The target is a bacterial helix-turn-helix domain-containing protein.

Target sequence: MTSLSSQERTVIQTLLELNYSVRAIARFIKRSPSTVSIEIHQVTPYKAEVAHALALKKRHLPGRHDTLTPAIAVFLNHHIGILKWSPETAAHVLGLPFKTIYNWLNAGRLKLSLADLPDKG

Starting nanobody (VHH), numbered sequentially along the chain: QVQLVESGGGLVQAGGSLRLSCAASGFTSSPNAMGWYRQAPGKQRELVAAISSAGGTVYADFVKGRFTISRGNAKNTVYLQMNSLSVEDTAVYYCATKAYDPRSGERKKYWGQGTQVTVSS

Backbone model:
């Protein structure tokens, strides 16, 4: 068993966006169809950056809905501030309502501001 | 109505270069993945290169670093820079995407009409 690389996840996302089947994607990256099927179902719609973050951070980030822990703050500052994720995407990975993240931003509890959010289009 | 128009094809000597463009119109949201495909007479259409909505790139094995896919500043144009062309690259080149069709309410695959690339020895 080997975990998928960031590049392999990029290929999966790209080919899914072009309507490739699980089997076609698996052939392209030389992985089993089962591996690809499991991967694409961990997040919907599939985003490689989100899937990679989920795989790396899932067990180290508690699913607390009303508590901003230092671990969650580090996650949010990095993924929103550095990686330019939307708060909605970050909330999805953390298992939180996105309103909670906006509440923390508006309350000044993060090292981020609304200016750090990705452009709309 | 999503519409894709390829340009930039033509006749070129082996070892030469061409730059293909794909202009898309009628998109209602952020850029989708776009792919370049090719089809030689009597052969199946095959993926050449693709670029995801997040900017990640994918290349078929036969490209071997000779081609580069990119997006224009407006994000509704995709380019394929083709260098070190050989006679095996002779084909009709198509761009494709999968996009939401507001009339049907479904995501559909759209193809351009193609641009001919002919490489002479």
């Amino acid at each position: 068993m080997t975990s998928l690389s960031s590049q392999e996840r990029t290929v999966i996302q790209t080919l899914l966006e072009l309507n490739y089947s699980v089997r076609a994607i698996a052939r392209f990256i030389k992985r089993s169809p089962s591996t690809v099927s499991i991967e694409i179902h961990q997040v919907t719609p599939y985003k490689a950056e989100v899937a990679h973050a989920l795989a790396l951070k899932k067990r180290h980030l508690p699913g607390r809905h009303d508590t901003l822990t230092p671990a969650i703050a580090v996650f949010l500052n990095h993924h929103i501030g550095i990686l330019k994720w939307s708060p909605e995407t970050a909330a999805h990975v953390l298992g939180l309502p996105f309103k909670t993240i906006y509440n923390w931003l508006n309350a000044g509890r993060l090292k981020l501001s609304l200016a750090d959010l990705p452009d709309k289009g | 109505q999503v519409q894709l128009v390829e340009s930039g094809g033509g006749l070129v000597q082996a070892g030469g270069s061409l730059r293909l463009s794909c202009a898309a119109s009628g998109f209602t949201s952020s850029p989708n993945a776009m792919g370049w495909y090719r089809q030689a007479p009597g052969k199946q259409r095959e993926l050449v290169a693709a670029i995801s909505s997040a900017g990640g790139t994918v290349y078929a094995d036969f490209v071997k670093g000779r081609f580069t896919i990119s997006r224009g500043n407006a994000k509704n144009t995709v380019y394929l820079q083709m260098n070190s062309l050989s006679v095996e690259d002779t084909a009709v080149y198509y761009c494709a995407t999968k996009a939401y069709d507001p009339r049907s309410g479904e995501r559909k695959k759209y193809w351009g009409q193609g641009t001919q690339v002919t490489v002479s020895s």

All structures and binding effects described here are inferred by computation, not observed in experiments.

## Candidate 1: Leucine at 53

Leucine in place of Ser53, in the binder's CDR2 loop, is predicted to destabilize the complex relative to the starting design, which is the first parent sequence. Ser53 hydrogen-bonds to the target's Glu17 through both its backbone and its side chain. Leucine has no hydroxyl to offer and would put a greasy group beside a charge. That is a plausible cause, though the candidate has no reliable modelled pose in which to check it.

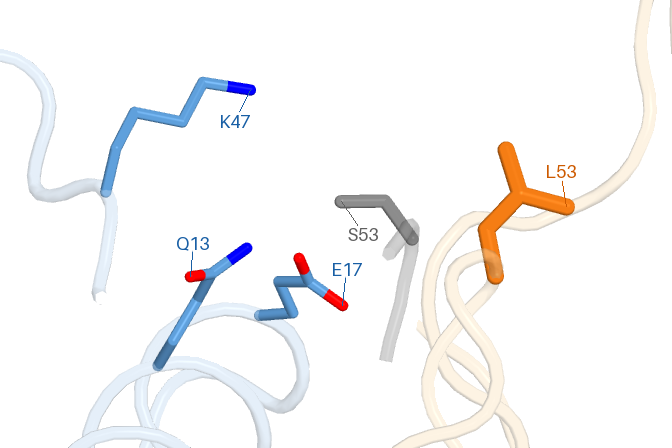
Leucine (orange) in place of the binder's Ser53 (gray), with target residues Gln13, Glu17 and Lys47 in blue. Throughout, dashed lines are the polar contacts of just the one model drawn; some don't hold up in repeat predictions, and the text doesn't count them.

## Candidate 2: Threonine at 50, tyrosine at 98

This candidate combines threonine in place of Ala50 in CDR2 with tyrosine in place of Lys98 in CDR3, and is predicted to destabilize the complex severely. In the parent sequence, Ala50 grazes the target's Thr14 and Leu18, while Lys98 rests against its Asn19. With both edits, the binder cannot be placed with confidence. A branched threonine or a rigid ring might crowd the interface, but their effects cannot be separated.

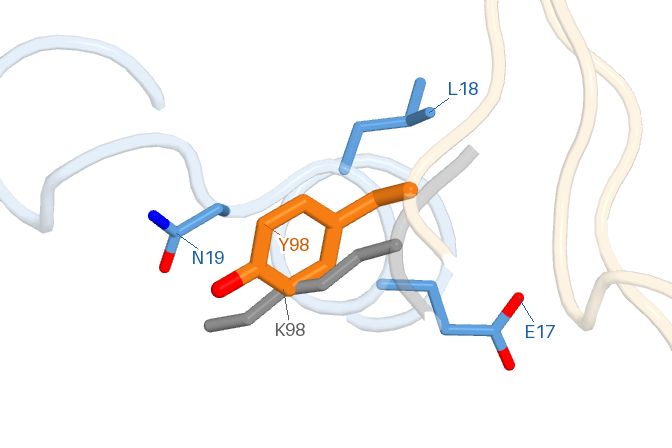
Tyrosine in place of Lys98, with the target's Glu17, Leu18 and Asn19.

## Candidate 3: Tryptophan at 59

With tryptophan in place of Tyr59 in CDR2, the predicted stability of the complex is essentially unchanged. Either ring makes only glancing contact with the target's Phe28, so the larger aromatic surface seems to go unused. The parent sequence keeps its tyrosine.

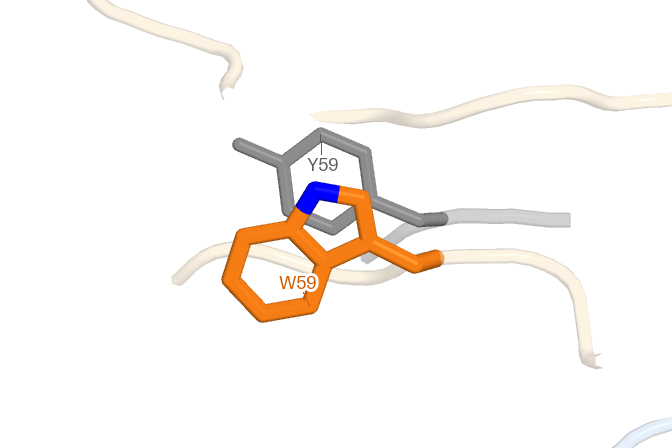
Tryptophan in place of Tyr59, with no target residue near enough to be drawn.

## Candidate 4: Arginine at 52

Arginine in place of Ser52, also in CDR2, is predicted to destabilize the complex greatly. The small serine sits against the target's Thr14, whereas the arginine candidate finds no dependable binding position. A long, charged side chain probably needs more room than this spot provides.

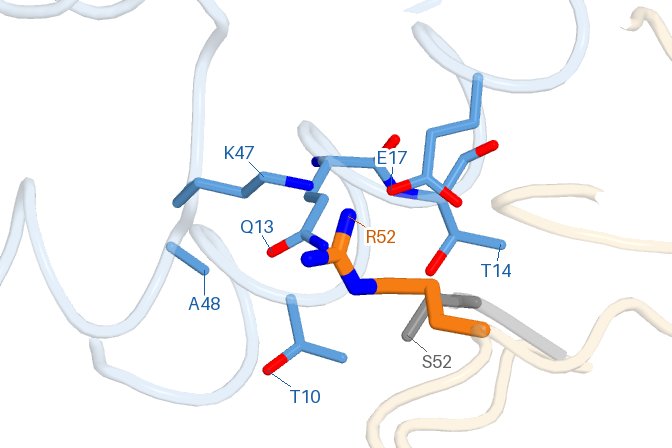
Arginine in place of Ser52, overlaid on the parent's pose, with target residues including Thr10, Gln13, Thr14 and Glu17.

## Candidate 5: Arginine at 35, leucine at 58

Here the binder carries arginine in place of Gly35 in CDR1 and leucine in place of Val58 in CDR2. The prediction is a much less stable complex. Gly35 lies just within reach of the target's Leu18, and Val58 nestles against its Val11, Thr14 and Phe28. The new contacts are too uncertain to describe. Arginine may force bulk and charge against a nonpolar residue, leucine may fit the valine's patch poorly, or both.

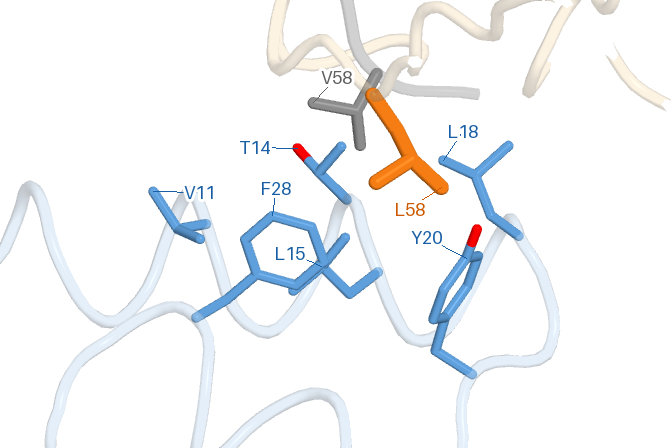
Leucine in place of Val58, with target residues including Val11, Thr14, Leu18 and Phe28.

## Candidate 6: Methionine at 109

Methionine in place of Lys109, in CDR3, is predicted to stabilize the complex. Lysine only brushes the target's Leu18, but methionine settles against both Leu18 and Asn19. Both side chains are long and flexible, but methionine has no charged tip to keep in water, which likely makes it a better neighbor for leucine. Met109 joins the parent sequence.

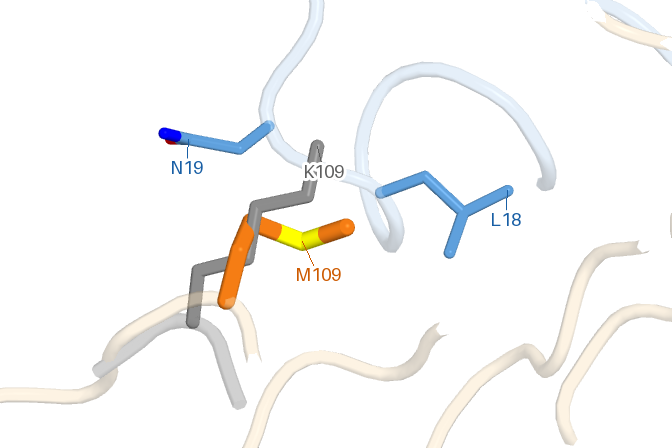
Methionine in place of Lys109, with the target's Leu18 and Asn19.

## Candidate 7: Serine at 57

Putting serine in place of Thr57 in CDR2 has no appreciable effect on predicted stability. The backbone of Thr57 hydrogen-bonds to the target's Gln7, while Ser57 lacks that bond and has just a faint contact with the target's Thr10. The bond therefore appears to contribute little. With nothing gained, Thr57 stays.

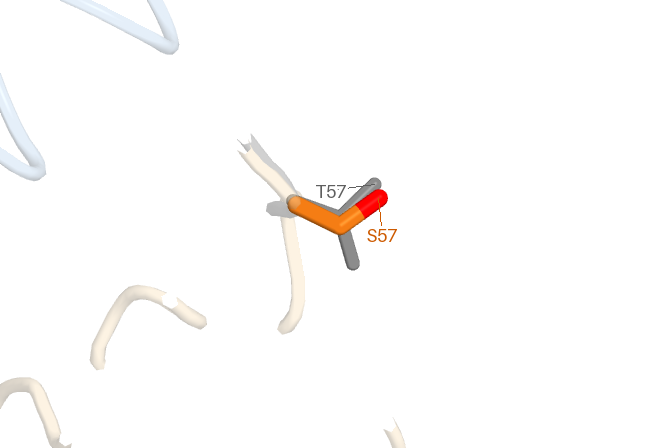
Serine in place of Thr57, with no target residue close enough to show.

## Candidate 8: Lysine at 50

Lysine in place of the binder's Ala50 is predicted to destabilize the complex sharply. Alanine lightly touches the target's Thr14 and Leu18, and with lysine no convincing bound arrangement emerges. Light contact need not mean spare room: the likely problem is a long, charged side chain in a confined, fairly nonpolar space.

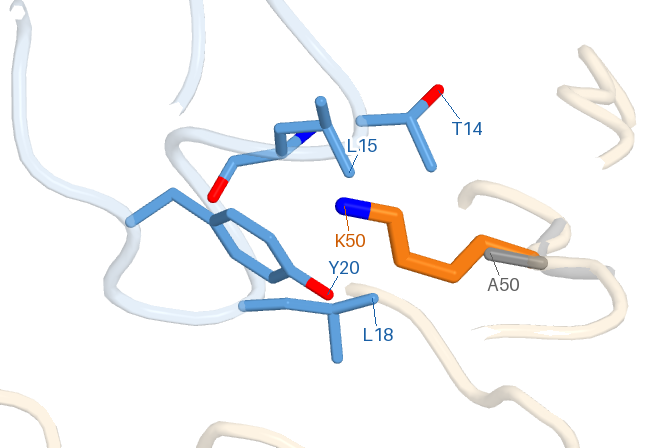
Lysine in place of Ala50, overlaid on the parent's pose, with the target's Thr14, Leu15, Leu18 and Tyr20.

## Candidate 9: Arginine at 52, alongside Met109

Arginine in place of Ser52 returns, now on the parent sequence containing Met109, and is again predicted to destabilize the complex greatly. Serine's fit against the target's Thr14 once more gives way to an uncertain pose. The added packing in CDR3 apparently cannot compensate for a poor fit in CDR2.

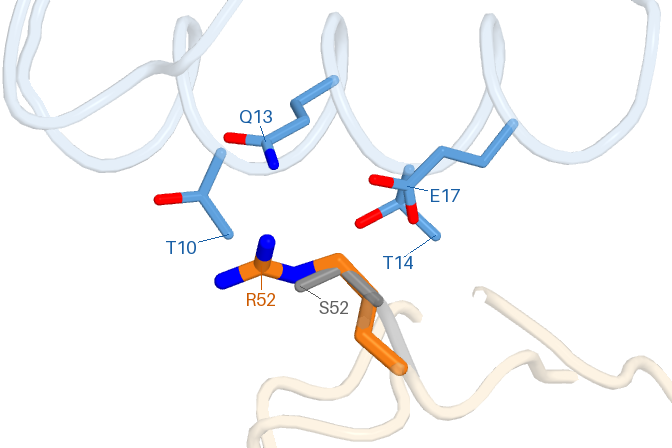
Arginine in place of Ser52, with the target's Thr10, Gln13, Thr14 and Glu17.

## Candidate 10: Aspartate at 57, tryptophan at 59

Together, aspartate in place of Thr57 and tryptophan in place of Tyr59 are predicted to destabilize the complex. Binder position 57 trades its backbone hydrogen bond to the target's Gln7 for a slight touch on Thr10, and position 59 still only skims the target's Phe28.

These contacts do not explain the result, since Ser57 loses the same bond without penalty. Tryptophan alone is neutral in an earlier parent sequence, so aspartate's charge is a reasonable suspect, but the combination could also be responsible. Neither edit is kept.

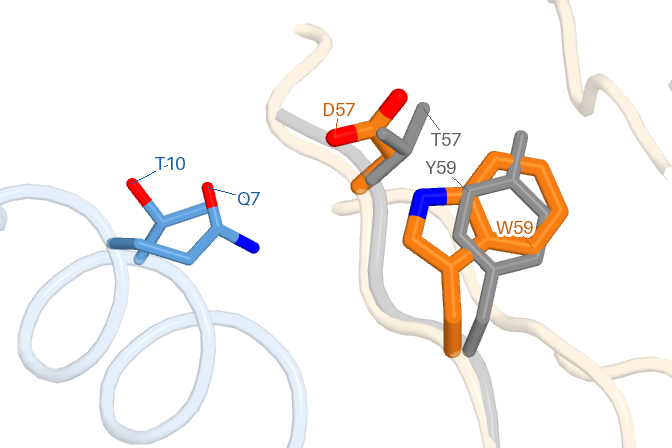
Aspartate in place of Thr57 and tryptophan in place of Tyr59, with the target's Gln7 and Thr10.

## Candidate 11: Tyrosine at 53

With tyrosine in place of the binder's Ser53, the complex is predicted to be less stable. Serine's backbone and side-chain hydrogen bonds to the target's Glu17 disappear, leaving only marginal contact. Tyrosine also has a hydroxyl, but carries it at the far end of a ring, presumably too far out to do the same job.

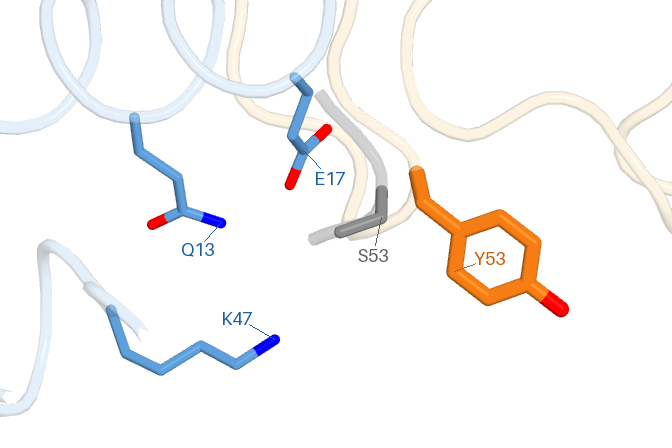
Tyrosine in place of Ser53, with the target's Gln13, Glu17 and Lys47.

## Candidate 12: Serine at 54

Serine in place of Ala54, in CDR2, is predicted to stabilize the complex. Alanine scarcely reaches the target's Gln13, whereas serine forms a hydrogen bond with it. The gain probably comes from giving the glutamine's amide a polar partner while adding very little bulk. Ser54 is carried forward with Met109.

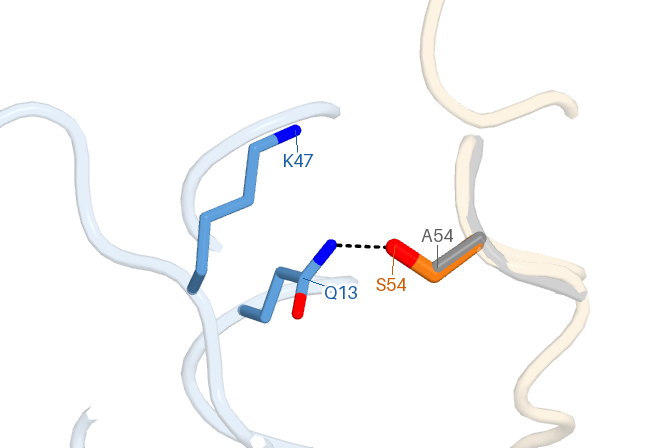
Serine in place of Ala54, with the target's Gln13 and Lys47.

## Candidate 13: Glycine at 50, serine at 98

This candidate pairs glycine in place of Ala50 with serine in place of Lys98, and the computed effect is to stabilize the complex. Gly50 keeps alanine's light contact with the target's Thr14 and Leu18. Position 98 changes partners: in the current parent sequence, lysine lies against the target's Asn19 and hydrogen-bonds to it, while serine bonds to the backbone of the target's Glu17.

A short side chain gives up less freedom than lysine when held in a hydrogen bond, and glycine may ease the fit nearby. Neither edit is tested alone, so the credit belongs to the pair. Both enter the parent sequence.

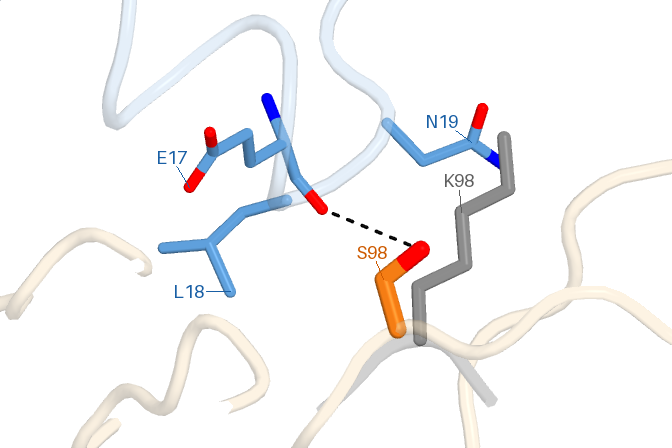
Serine in place of Lys98, with the target's Glu17, Leu18 and Asn19.

## Candidate 14: Lysine at 52

Lysine in place of the binder's Ser52 brings a large predicted destabilization. Serine now fits against both Gln13 and Thr14 of the target, and the lysine candidate yields no trustworthy pose. Its resemblance to the arginine result suggests a tight space against the target helix, although both replacements are positive, so charge may matter as well as size.

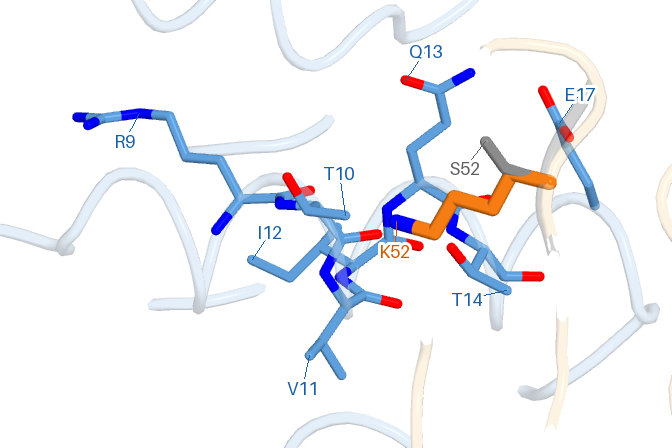
Lysine in place of Ser52, overlaid on the parent's pose, with target residues including Thr10, Gln13, Thr14 and Glu17.

## Candidate 15: Glutamate at 53

Glutamate in place of Ser53 is predicted to destabilize the complex. In this parent sequence, the serine side chain hydrogen-bonds to the target's Glu17 and Lys47. Glutamate retains the backbone bond to Glu17 and forms a salt bridge with Lys47, and the binder's Asn32 gains contact with Glu17 too. However, the edit also puts a negative charge close to that of Glu17. This repulsion, together with the loss of the serine hydroxyl, seems to outweigh the gains.

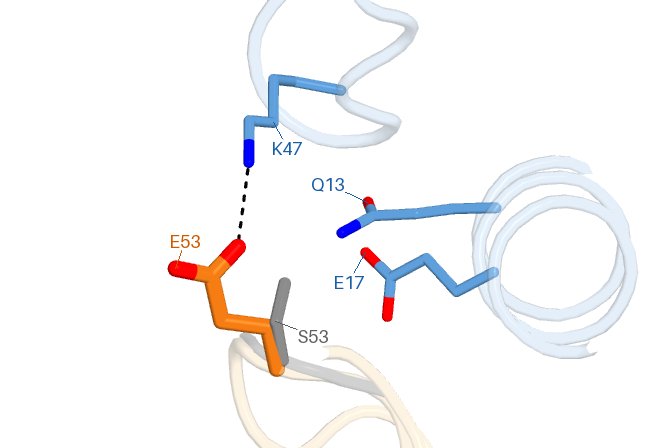
Glutamate in place of Ser53, with the target's Gln13, Glu17 and Lys47.

## Candidate 16: Histidine at 33, lysine at 98

Histidine in place of Ala33 in CDR1, combined with lysine in place of Ser98, is predicted to destabilize the complex severely. In the parent sequence, Ala33 tucks against the target's Glu17 and Leu18, and Ser98 bonds to that glutamate's backbone. Where the edited binder sits is unclear. Earlier designs accommodate Lys98, which hints that histidine crowds the helix, but losing the serine's bond may also contribute.

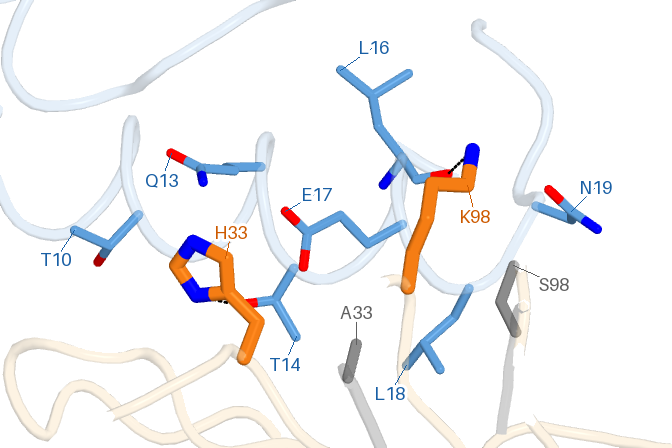
Histidine in place of Ala33 and lysine in place of Ser98, with target residues including Thr14, Glu17, Leu18 and Asn19.

## Candidate 17: Methionine at 59

Methionine in place of the binder's Tyr59 leaves predicted stability about where it is. Like tyrosine, methionine hardly engages the target's Phe28. The backbone bond from the binder's Thr57 to the target's Gln7 is lost, again at no evident cost. The edit is not carried forward.

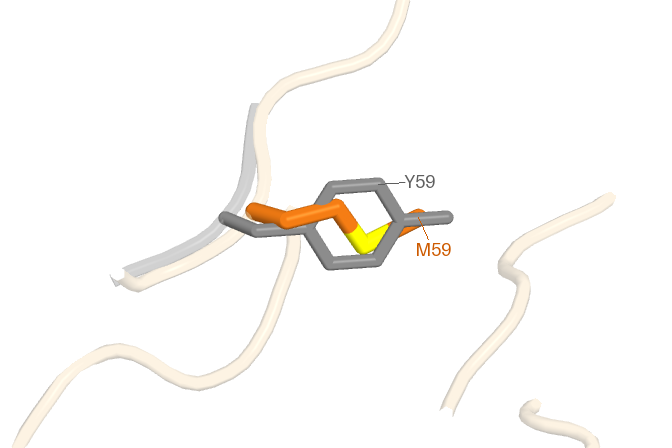
Methionine in place of Tyr59, with no target residue near enough to appear.

## The resulting design and what the target favors

The best design overall is candidate 13, which carries Gly50, Ser54, Ser98 and Met109. It is predicted to form a far more stable complex than the starting nanobody, and its interface is modelled with confidence.

Final sequence: QVQLVESGGGLVQAGGSLRLSCAASGFTSSPNAMGWYRQAPGKQRELVAGISSSGGTVYADFVKGRFTISRGNAKNTVYLQMNSLSVEDTAVYYCATSAYDPRSGERKMYWGQGTQVTVSS

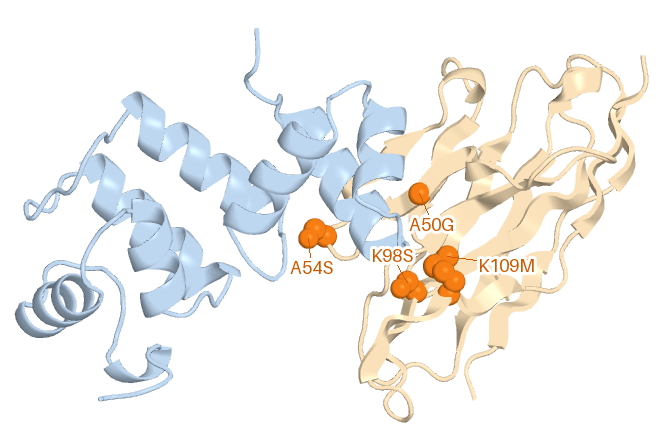
The whole final complex, with the target in pale blue, the binder in pale orange and the side chains that differ from the start as orange spheres.

The predictions favor small binder side chains along the target helix that bears Gln13, Thr14, Glu17 and Leu18. Ala33 and Ser52 fit closely against it, and position 50 accepts glycine or alanine. Short hydroxyl side chains supply hydrogen bonds: Ser53 to the target's Glu17 and Lys47, Ser54 to its Gln13, and Ser98, favored together with Gly50, to the backbone of its Glu17.

Around these, the modelled interface matches nonpolar side chains to largely nonpolar patches. Met109 covers the target's Leu18 and adjacent Asn19, Val58 meets its Val11, Thr14 and Phe28, and framework Leu47 also rests on Phe28. Elsewhere in the framework, Tyr37 hydrogen-bonds to the target's Tyr20 and Asp61 forms a salt bridge with its Lys30, though no candidate tests these framework contacts. The edits tried at binder positions 57 and 59 offer no gain.

The predictions argue against long, positive side chains at binder positions 50 and 52, and against trading Ser53 for a greasy, aromatic or acidic residue. Bulk at 33 and 35 also looks risky, although that evidence comes only from paired edits. Overall, they favor a compact binding face, with serines beside the target's polar groups and an uncharged, flexible side chain at 109.